Researcher: The target is a MacB-like periplasmic core domain-containing protein from Bacteria candidate phyla. Its site mixes charged, aromatic and small polar side chains across strands and loops. How does an antibody Fv cover the greasy parts while giving the charges partners?

The target sequence: MITRISDVSYNTVGFIHDKVIEDASTSQIGFIEGDAVLDLHKNTIGYILFGRIEDMHHDALAYIEGDILYDATHTVIAYLYSERIEDAFHNTVGYVHNQADKSMIAALIIFGFISLI

The starting Fv: VH: DVQLQESGPSLVKPSQTLSLTCSVTGDSVSNGFWSWIRKFPGNRLEYMGYVMSDGEANYNPSLKSRISITRDTSKNQYYLDLNSVTTEDTATYYCANDELLYWGQGTLVTVSA VL: DIVLTQSPATLSVTPGNSVSLSCRASQSVRYLLHWYQQKSHESPRLLIKFAKYLFSGIPSRFSGSGSGTDFTLSINSVETEDFGMYFCQQDHRGSTTFGGGTKLEIK

Co-folded model of the target and the binder:
């Protein structure tokens, strides 16, 4: 399954291809193995747990509660809807095509695989 | 397993509104993008537009004054309305999901007096 | 609008031989070019997404290549069930258009 992510002008900013994270040119830039998030060199950079994003030391970086992505201090970063991403001020900043798990979209934002926020 | 099924009249008179329904199973129309496409005689395909989960729609500019795409999440259906049809709107109409991964079987609509 | 020009309009082939179908875009669509097959009395069937990714359930004899403006669908060792119409489609910048199609027919 391939999920395309675009900005508000429908320019592609990245892809989620099963457990592989790809840039806009379909080059591999990251991986998901179990709960672990890996960079392009297969180094662990953090973890995705249901409702939580963690750094490599298992300290919380972000939380997902309903449609809301919070940072570790419970400040709103983004709103993650089924087909779109909004910033903390409810401006649409991008679209999610063919659905993706909210935790995956959150991880892409938090670890910088996409630059929409 | 997403399945899409078009339904509606097969014959419409000129100047009337063509109205079609797409029934969706295996996914919810409250998520993602939901499209209409038509194929004219002679095998020319035209993308007509889509509707999103918040009800916002985007249309092919060539149709913008005549087209409406809407949805009903309680019925898990979405709809095409094309106003003021002419014989040149005779085509097979398809509904499809986001990224056009899965298409309905298509329904032929003939516009004839 | 981005115009997609497919060539040839008709391609006759003996089963077992390989073929290549061309799609040219009037301006760059990067990798946002997709390939569909449509047999008589059937709906379009997605074959290749994003220029090169084989869709689930599509035989490996199908492959895609290209980027920017020039794209190719290849069928290695054509089988009898492959005859029909082939369309390319782009969706760059929210603009969705289709090519005019190539008919693949038995020689």

Modeller: Every structure and binding effect here is a model prediction, not an experimental finding. Numbering runs sequentially along each chain, and residues without a VH or VL label are the target's. At the start, VH covers Tyr10, Glu83, Tyr95 and His97, VL covers Ile2, Phe15 and His17, and both chains reach Arg4. Each trial is compared with the template, the best design so far.

Researcher: Following VH Leu101Asp, how does the binder compare with the starting template?

Modeller: It is predicted to bind far worse. This CDR-H3 leucine only grazes Asn98, yet the aspartate variant has no reliable docked arrangement. So marginal a contact doesn't explain the drop.

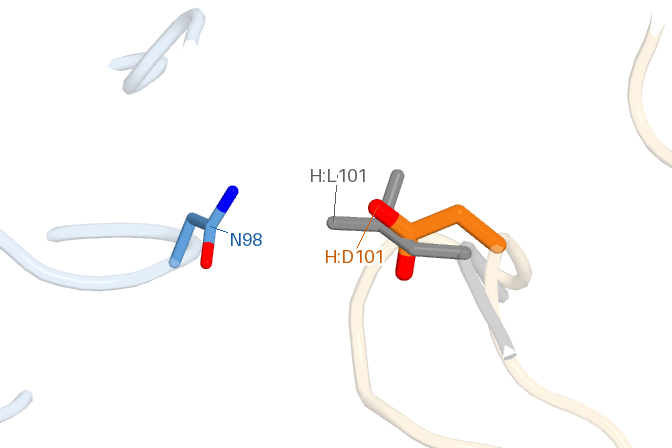
VH Leu101Asp beside Asn98, with the old side chain gray, the new one orange and the target's residues blue. The close-ups each come from a single predicted structure, whose polar contacts are dashed; the text counts only contacts that most of the models share.

Researcher: Is VH Leu101Asp + VL Tyr31Phe + VL Arg93Ser bad news for binding?

Modeller: Yes, predicted binding suffers badly. In the template, VL Tyr31 rests on Ser25 and VL Arg93 skims the Ser9 to Asn11 loop. The variant cannot be placed with confidence. VH Leu101Asp does that alone, so this says little about the VL swaps.

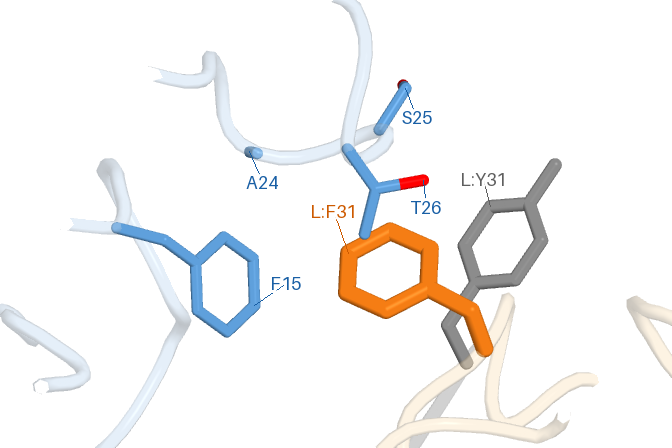
VL Tyr31Phe with Phe15, Ala24, Ser25 and Thr26.

Researcher: Does VH Met52Arg + VL Arg30Asn + VL Leu32Asp weaken binding?

Modeller: No, it strengthens predicted binding, and this becomes the template. In CDR-H2, VH Met52 lies against Glu83 and Tyr95; arginine keeps the Tyr95 packing and adds a hydrogen bond to it. In CDR-L1, VL Asn30 has no lasting contact where arginine brushes Ala24 and Ser25. VL Asp32 turns a faint leucine contact into a salt bridge with Arg4. That pairing plausibly helps, despite VL Lys49 now sitting near the like-charged Arg4, but no swap is isolated.

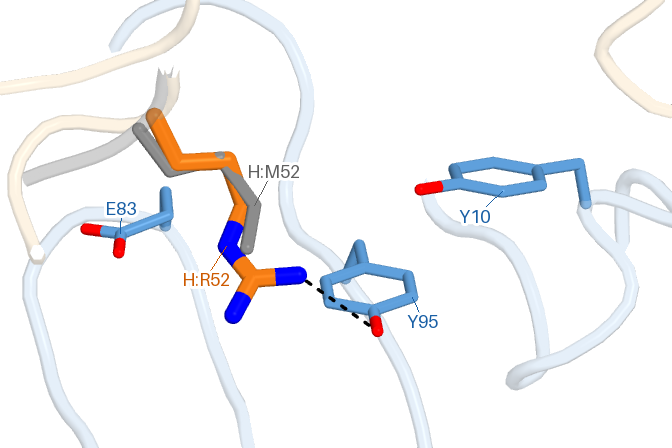
VH Met52Arg with Tyr10, Glu83 and Tyr95.

Researcher: Does VL Phe50Met + VL Asp91Leu + VL Gly94Leu do anything to binding?

Modeller: Yes, it weakens it greatly in the prediction, leaving no dependable pose. VL Phe50 in CDR-L2 covers Ile2, Arg4 and Phe15, VL Asp91 in CDR-L3 pairs with Arg4, and VL Gly94 just reaches Tyr10. Removing both a ring and a countercharge around Arg4 is a likely cause.

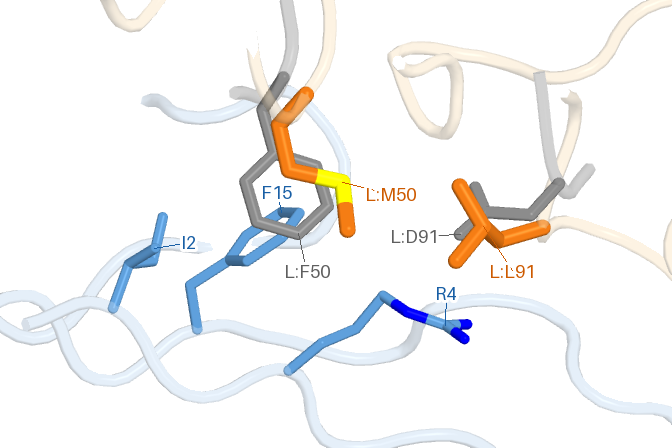
VL Phe50Met and VL Asp91Leu with Ile2, Arg4 and Phe15.

Researcher: How would you classify VL Phe50Glu + VL Gly94Tyr?

Modeller: As strongly affinity-reducing, by prediction, with no trustworthy pose. Glutamate could in principle pair with Arg4, but it is a poor substitute for a ring against Ile2 and Phe15. Tyrosine also adds bulk near Tyr10, so either swap could be responsible.

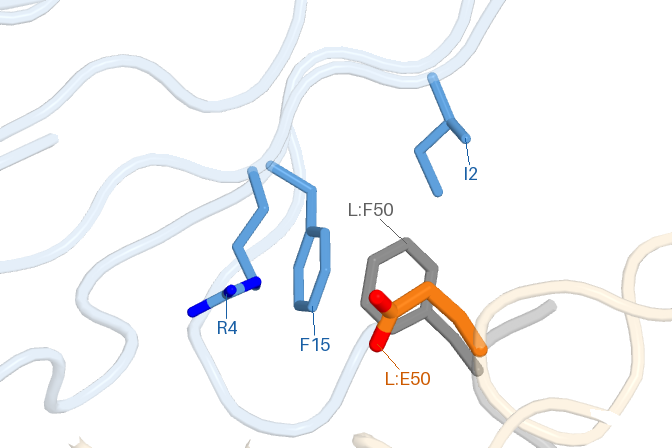
VL Phe50Glu with Ile2, Arg4 and Phe15.

Researcher: How does VH Asp98Thr compare with the template?

Modeller: It is expected to bind worse. Both side chains pack against His97 from CDR-H3, so the contacts don't explain it. The carboxylate may be a better polar partner for the histidine.

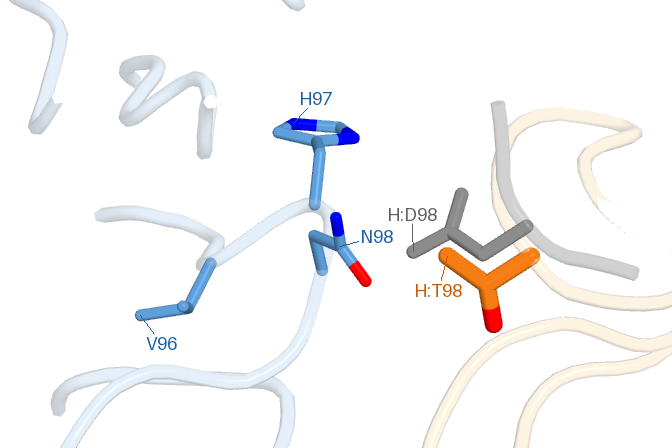
VH Asp98Thr with Val96, His97 and Asn98.

Researcher: Is VH Phe33His + VL Tyr31Ala + VL Asp32Leu bad news?

Modeller: Yes, computed binding falls steeply and the docking becomes uncertain. VH Phe33 in CDR-H1 nestles among Tyr10, Tyr95 and His97, and histidine is smaller and more polar. The VL swaps remove the ring on Ser25 and Thr26 and a salt bridge to Arg4. Any of these could matter.

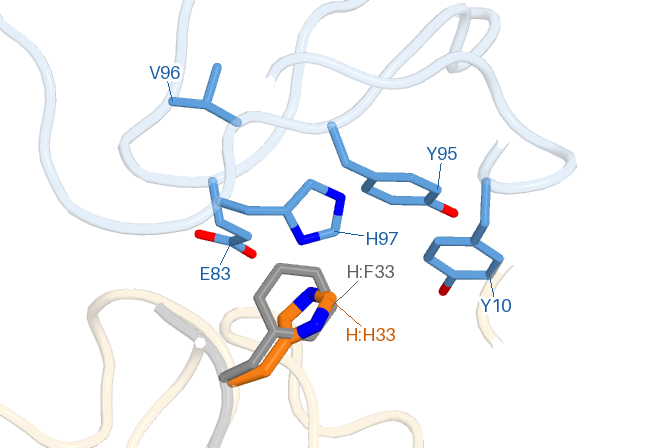
VH Phe33His, laid onto the earlier design's pose, with Tyr10, Glu83, Tyr95 and His97.

Researcher: Does VH Phe33Met + VL Tyr53Thr weaken binding?

Modeller: Yes, severely in the model, which finds no convincing pose. Methionine is greasy but offers the aromatic cluster no flat face. Threonine is probably too short to replace VL Tyr53, which lies on Ile2 and His17 and hydrogen-bonds to Glu22. Their separate costs are unknown.

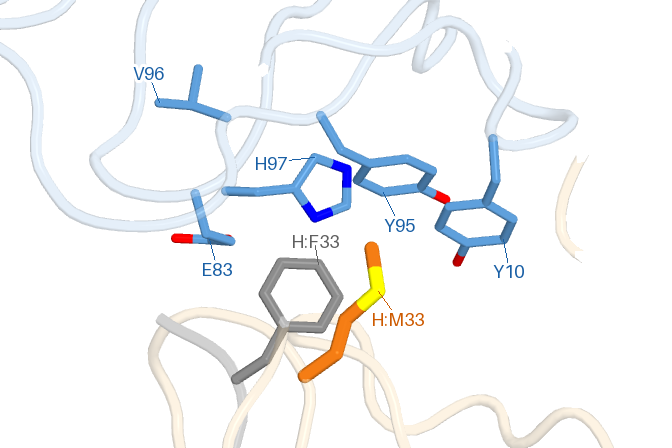
VH Phe33Met with Tyr10, Glu83, Tyr95 and His97.

Researcher: Does VH Arg52Met + VL Tyr31Gln + VL Tyr53Phe change binding at all?

Modeller: Not really, it is predicted to be about neutral, so the template stays. VH Met52 keeps the Tyr95 packing without the hydrogen bond. VL Gln31 holds Thr26 but leaves Ser25. VL Phe53 gives up the Glu22 bond, still covers Ile2 and His17, and reaches Thr26. Those hydrogen bonds look dispensable, unless gains and losses cancel.

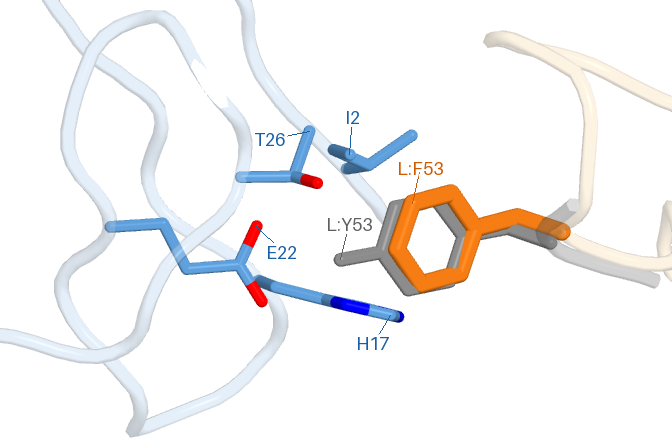
VL Tyr53Phe with Ile2, His17, Glu22 and Thr26.

Researcher: How would you classify VH Leu101Asp on the current template?

Modeller: As affinity-enhancing in the prediction, and it is carried forward. Where leucine hardly meets Asn98, aspartate hydrogen-bonds to it. VH Glu99 also packs against Arg4, and VL Lys49 no longer crowds that positive charge. The same swap fares far worse on the starting design, so its value depends on the intervening swaps, perhaps through how they seat the Fv.

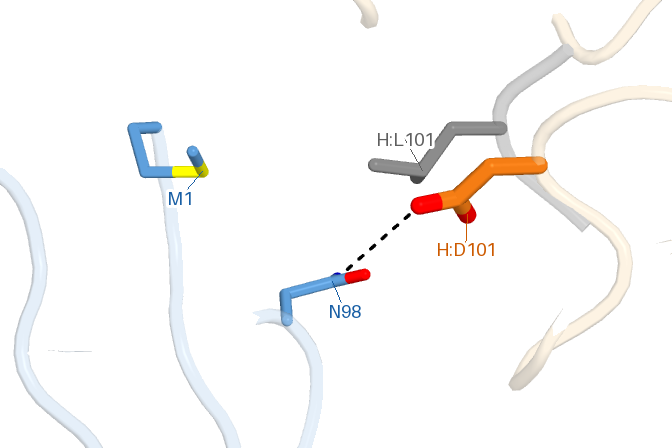
VH Leu101Asp with Met1 and Asn98.

Researcher: Following VH Arg52Pro + VL Gly94Leu, how does the binder compare?

Modeller: Its predicted binding is far worse. VL Leu94 gains packing on Tyr10, but VH Pro52 lets go of Tyr95. Packing also disappears between VH Asn31 and Ser82, VH Asp98 and His97, and VH Glu99 and Arg4. Proline may distort CDR-H2, though every variant replacing VL Gly94 also fares badly.

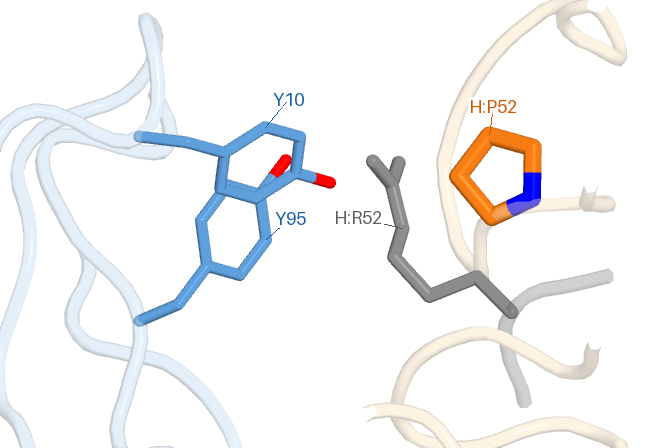
VH Arg52Pro with Tyr10 and Tyr95.

Researcher: Is VH Tyr50His + VH Glu99Asp bad news for binding?

Modeller: Yes, modelled binding suffers. VH His50 in CDR-H2 keeps the hydrogen bond to Tyr10 and packs against it. VH Asp99, a carbon shorter than glutamate, loses the Arg4 salt bridge and only skims His97 and Asn98. Lost reach is the likelier cause, although other VH contacts shift too.

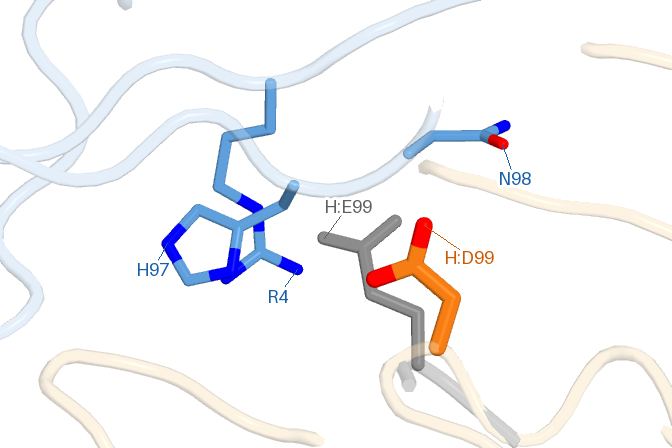
VH Glu99Asp with Arg4, His97 and Asn98.

Researcher: Does VH Ser53Lys + VL Phe50Lys weaken binding?

Modeller: Yes, the predicted loss is large, and no pose is credible. VH Ser53 hydrogen-bonds to Glu83, which lysine might also suit if it fits. VL Lys50, however, would replace the ring on Ile2 and Phe15 with a positive charge beside Arg4, making it the stronger suspect.

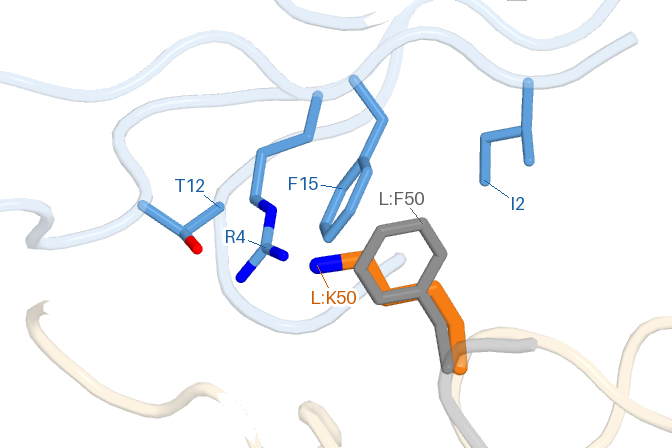
VL Phe50Lys, laid onto the earlier design's pose, with Ile2, Arg4, Thr12 and Phe15.

Researcher: Does VL Phe50Tyr do anything to binding?

Modeller: Yes, it is predicted to weaken it greatly. Tyrosine keeps the packing on Ile2, Arg4 and Phe15 and even hydrogen-bonds to Arg4. But VH Asn31 loses its packing on Ser82, VH Phe33 on His97, and VH Glu99 on Arg4. Accommodating the hydroxyl may shift the whole Fv, costing more than the new bond repays.

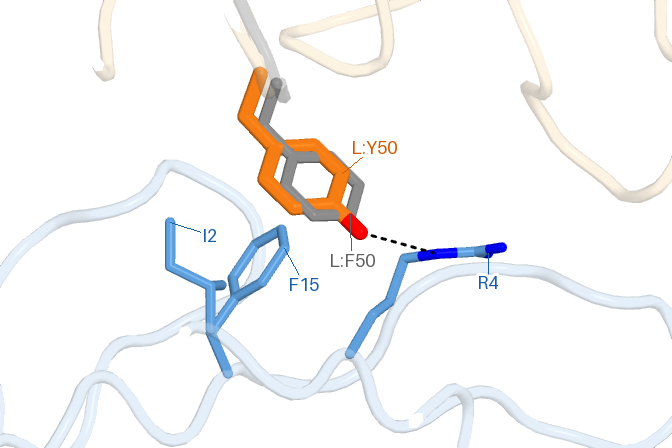
VL Phe50Tyr with Ile2, Arg4 and Phe15.

Researcher: How would you classify VH Tyr50Ile?

Modeller: As affinity-reducing, according to the model. Tyrosine hydrogen-bonds to Tyr10, whereas the shorter, nonpolar isoleucine makes no stable contact. VH Ser53 gains packing on Glu83, but VH Asn31 slips off Ser82 and VH Phe33 off His97. The link to Tyr10 seems to steady this side.

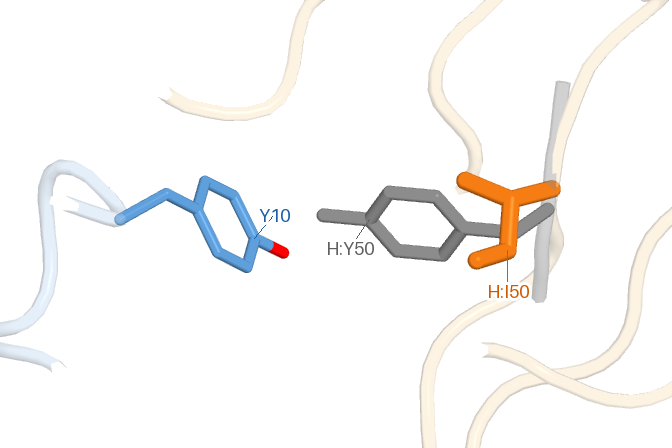
VH Tyr50Ile with Tyr10.

Researcher: How does VL Tyr31Phe + VL Arg93Ser compare with the template?

Modeller: It is predicted to bind better and becomes the template. VL Phe31 covers Ser25 and Thr26 as tyrosine does, and VL Ser93 preserves arginine's hydrogen bond to Asn11. VL Asp32 gains a hydrogen bond to Thr12. Trimming these side chains may let the loops settle, though the credit can't be divided. Their earlier poor showing plausibly reflects VH Leu101Asp on the starting design.

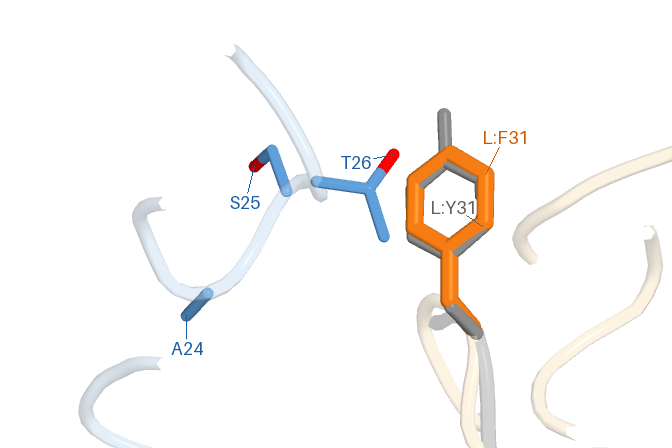
VL Tyr31Phe with Ala24, Ser25 and Thr26.

Researcher: Is VL Asp91Glu bad news for binding?

Modeller: Yes, predicted binding suffers greatly. Glutamate still pairs with Arg4, but VL Asp32 loses its own salt bridge there, VH Glu99 stops packing on Arg4, and VH Tyr50 stops packing on Tyr10. The extra carbon apparently upsets a closely fitted network.

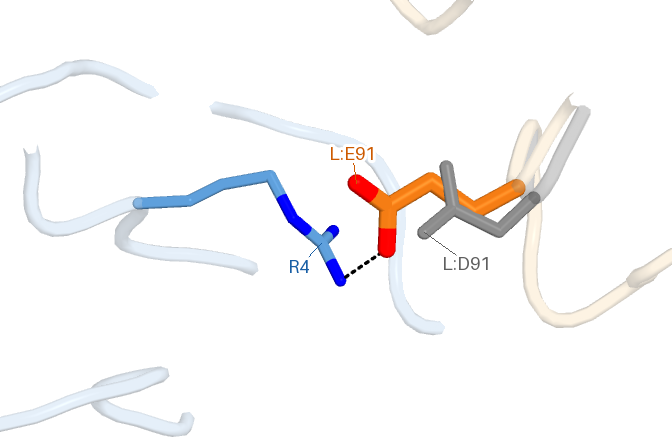
VL Asp91Glu with Arg4.

Researcher: Does VH Gly32Ser + VH Asp54Gln + VL Ser93His weaken binding?

Modeller: Yes, in the prediction it does. VH position 32 stays marginal near Glu83, VH Gln54 packs on Arg84 where aspartate only grazes it, and VL His93 adds packing to the Asn11 hydrogen bond. However, VL Asp32 loses its bond to Thr12. That may contribute, but the contacts single out no swap.

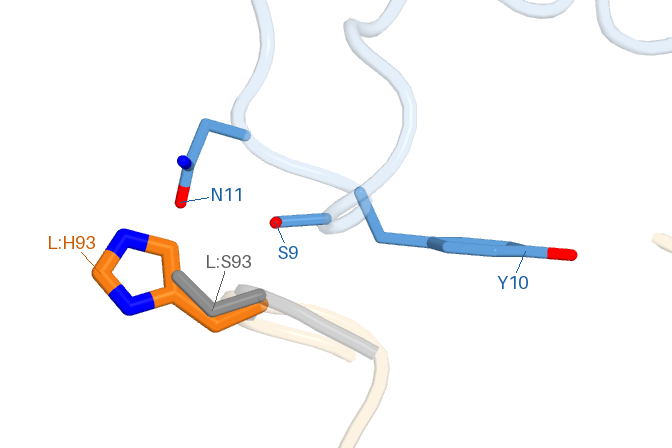
VL Ser93His with Ser9, Tyr10 and Asn11.

Researcher: Which design is best overall?

Modeller: The one carrying VH Met52Arg + VH Leu101Asp + VL Arg30Asn + VL Tyr31Phe + VL Leu32Asp + VL Arg93Ser. It is predicted to bind far better than the start, with a confidently modelled interface.

Its sequence: VH: DVQLQESGPSLVKPSQTLSLTCSVTGDSVSNGFWSWIRKFPGNRLEYMGYVRSDGEANYNPSLKSRISITRDTSKNQYYLDLNSVTTEDTATYYCANDELDYWGQGTLVTVSA VL: DIVLTQSPATLSVTPGNSVSLSCRASQSVNFDLHWYQQKSHESPRLLIKFAKYLFSGIPSRFSGSGSGTDFTLSINSVETEDFGMYFCQQDHSGSTTFGGGTKLEIK

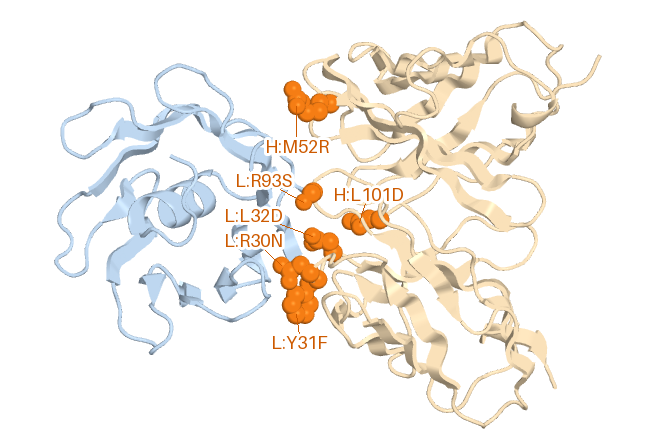
The whole final complex, with the target pale blue, the binder pale orange and side chains that differ from the start as orange spheres.

Researcher: What does this target want from a binder?

Modeller: The predictions favor acids of the right length around Arg4: aspartate at VL 32 and VL 91, and glutamate at VH 99. They favor phenylalanine at VL 50 against Ile2, Arg4 and Phe15, and a ring at VL 53 over Ile2 and His17. On the VH side, they favor Phe33 in the target's aromatic cluster, a hydrogen-bonding ring at position 50 for Tyr10, a long side chain at 52 against Tyr95, and aspartate at 98 beside His97. Some of these preferences rest only on combined swaps.

At the rim, VL Phe31 and VL Ser93 do well together, while VH Asp101 helps only in a suitable background. The predictions argue against a hydroxyl or charge at VL 50, a longer acid at VL 91 and, less certainly, proline at VH 52 or bulk at VL 94. Above all, they disfavor gaining a local contact at the expense of the surrounding ones.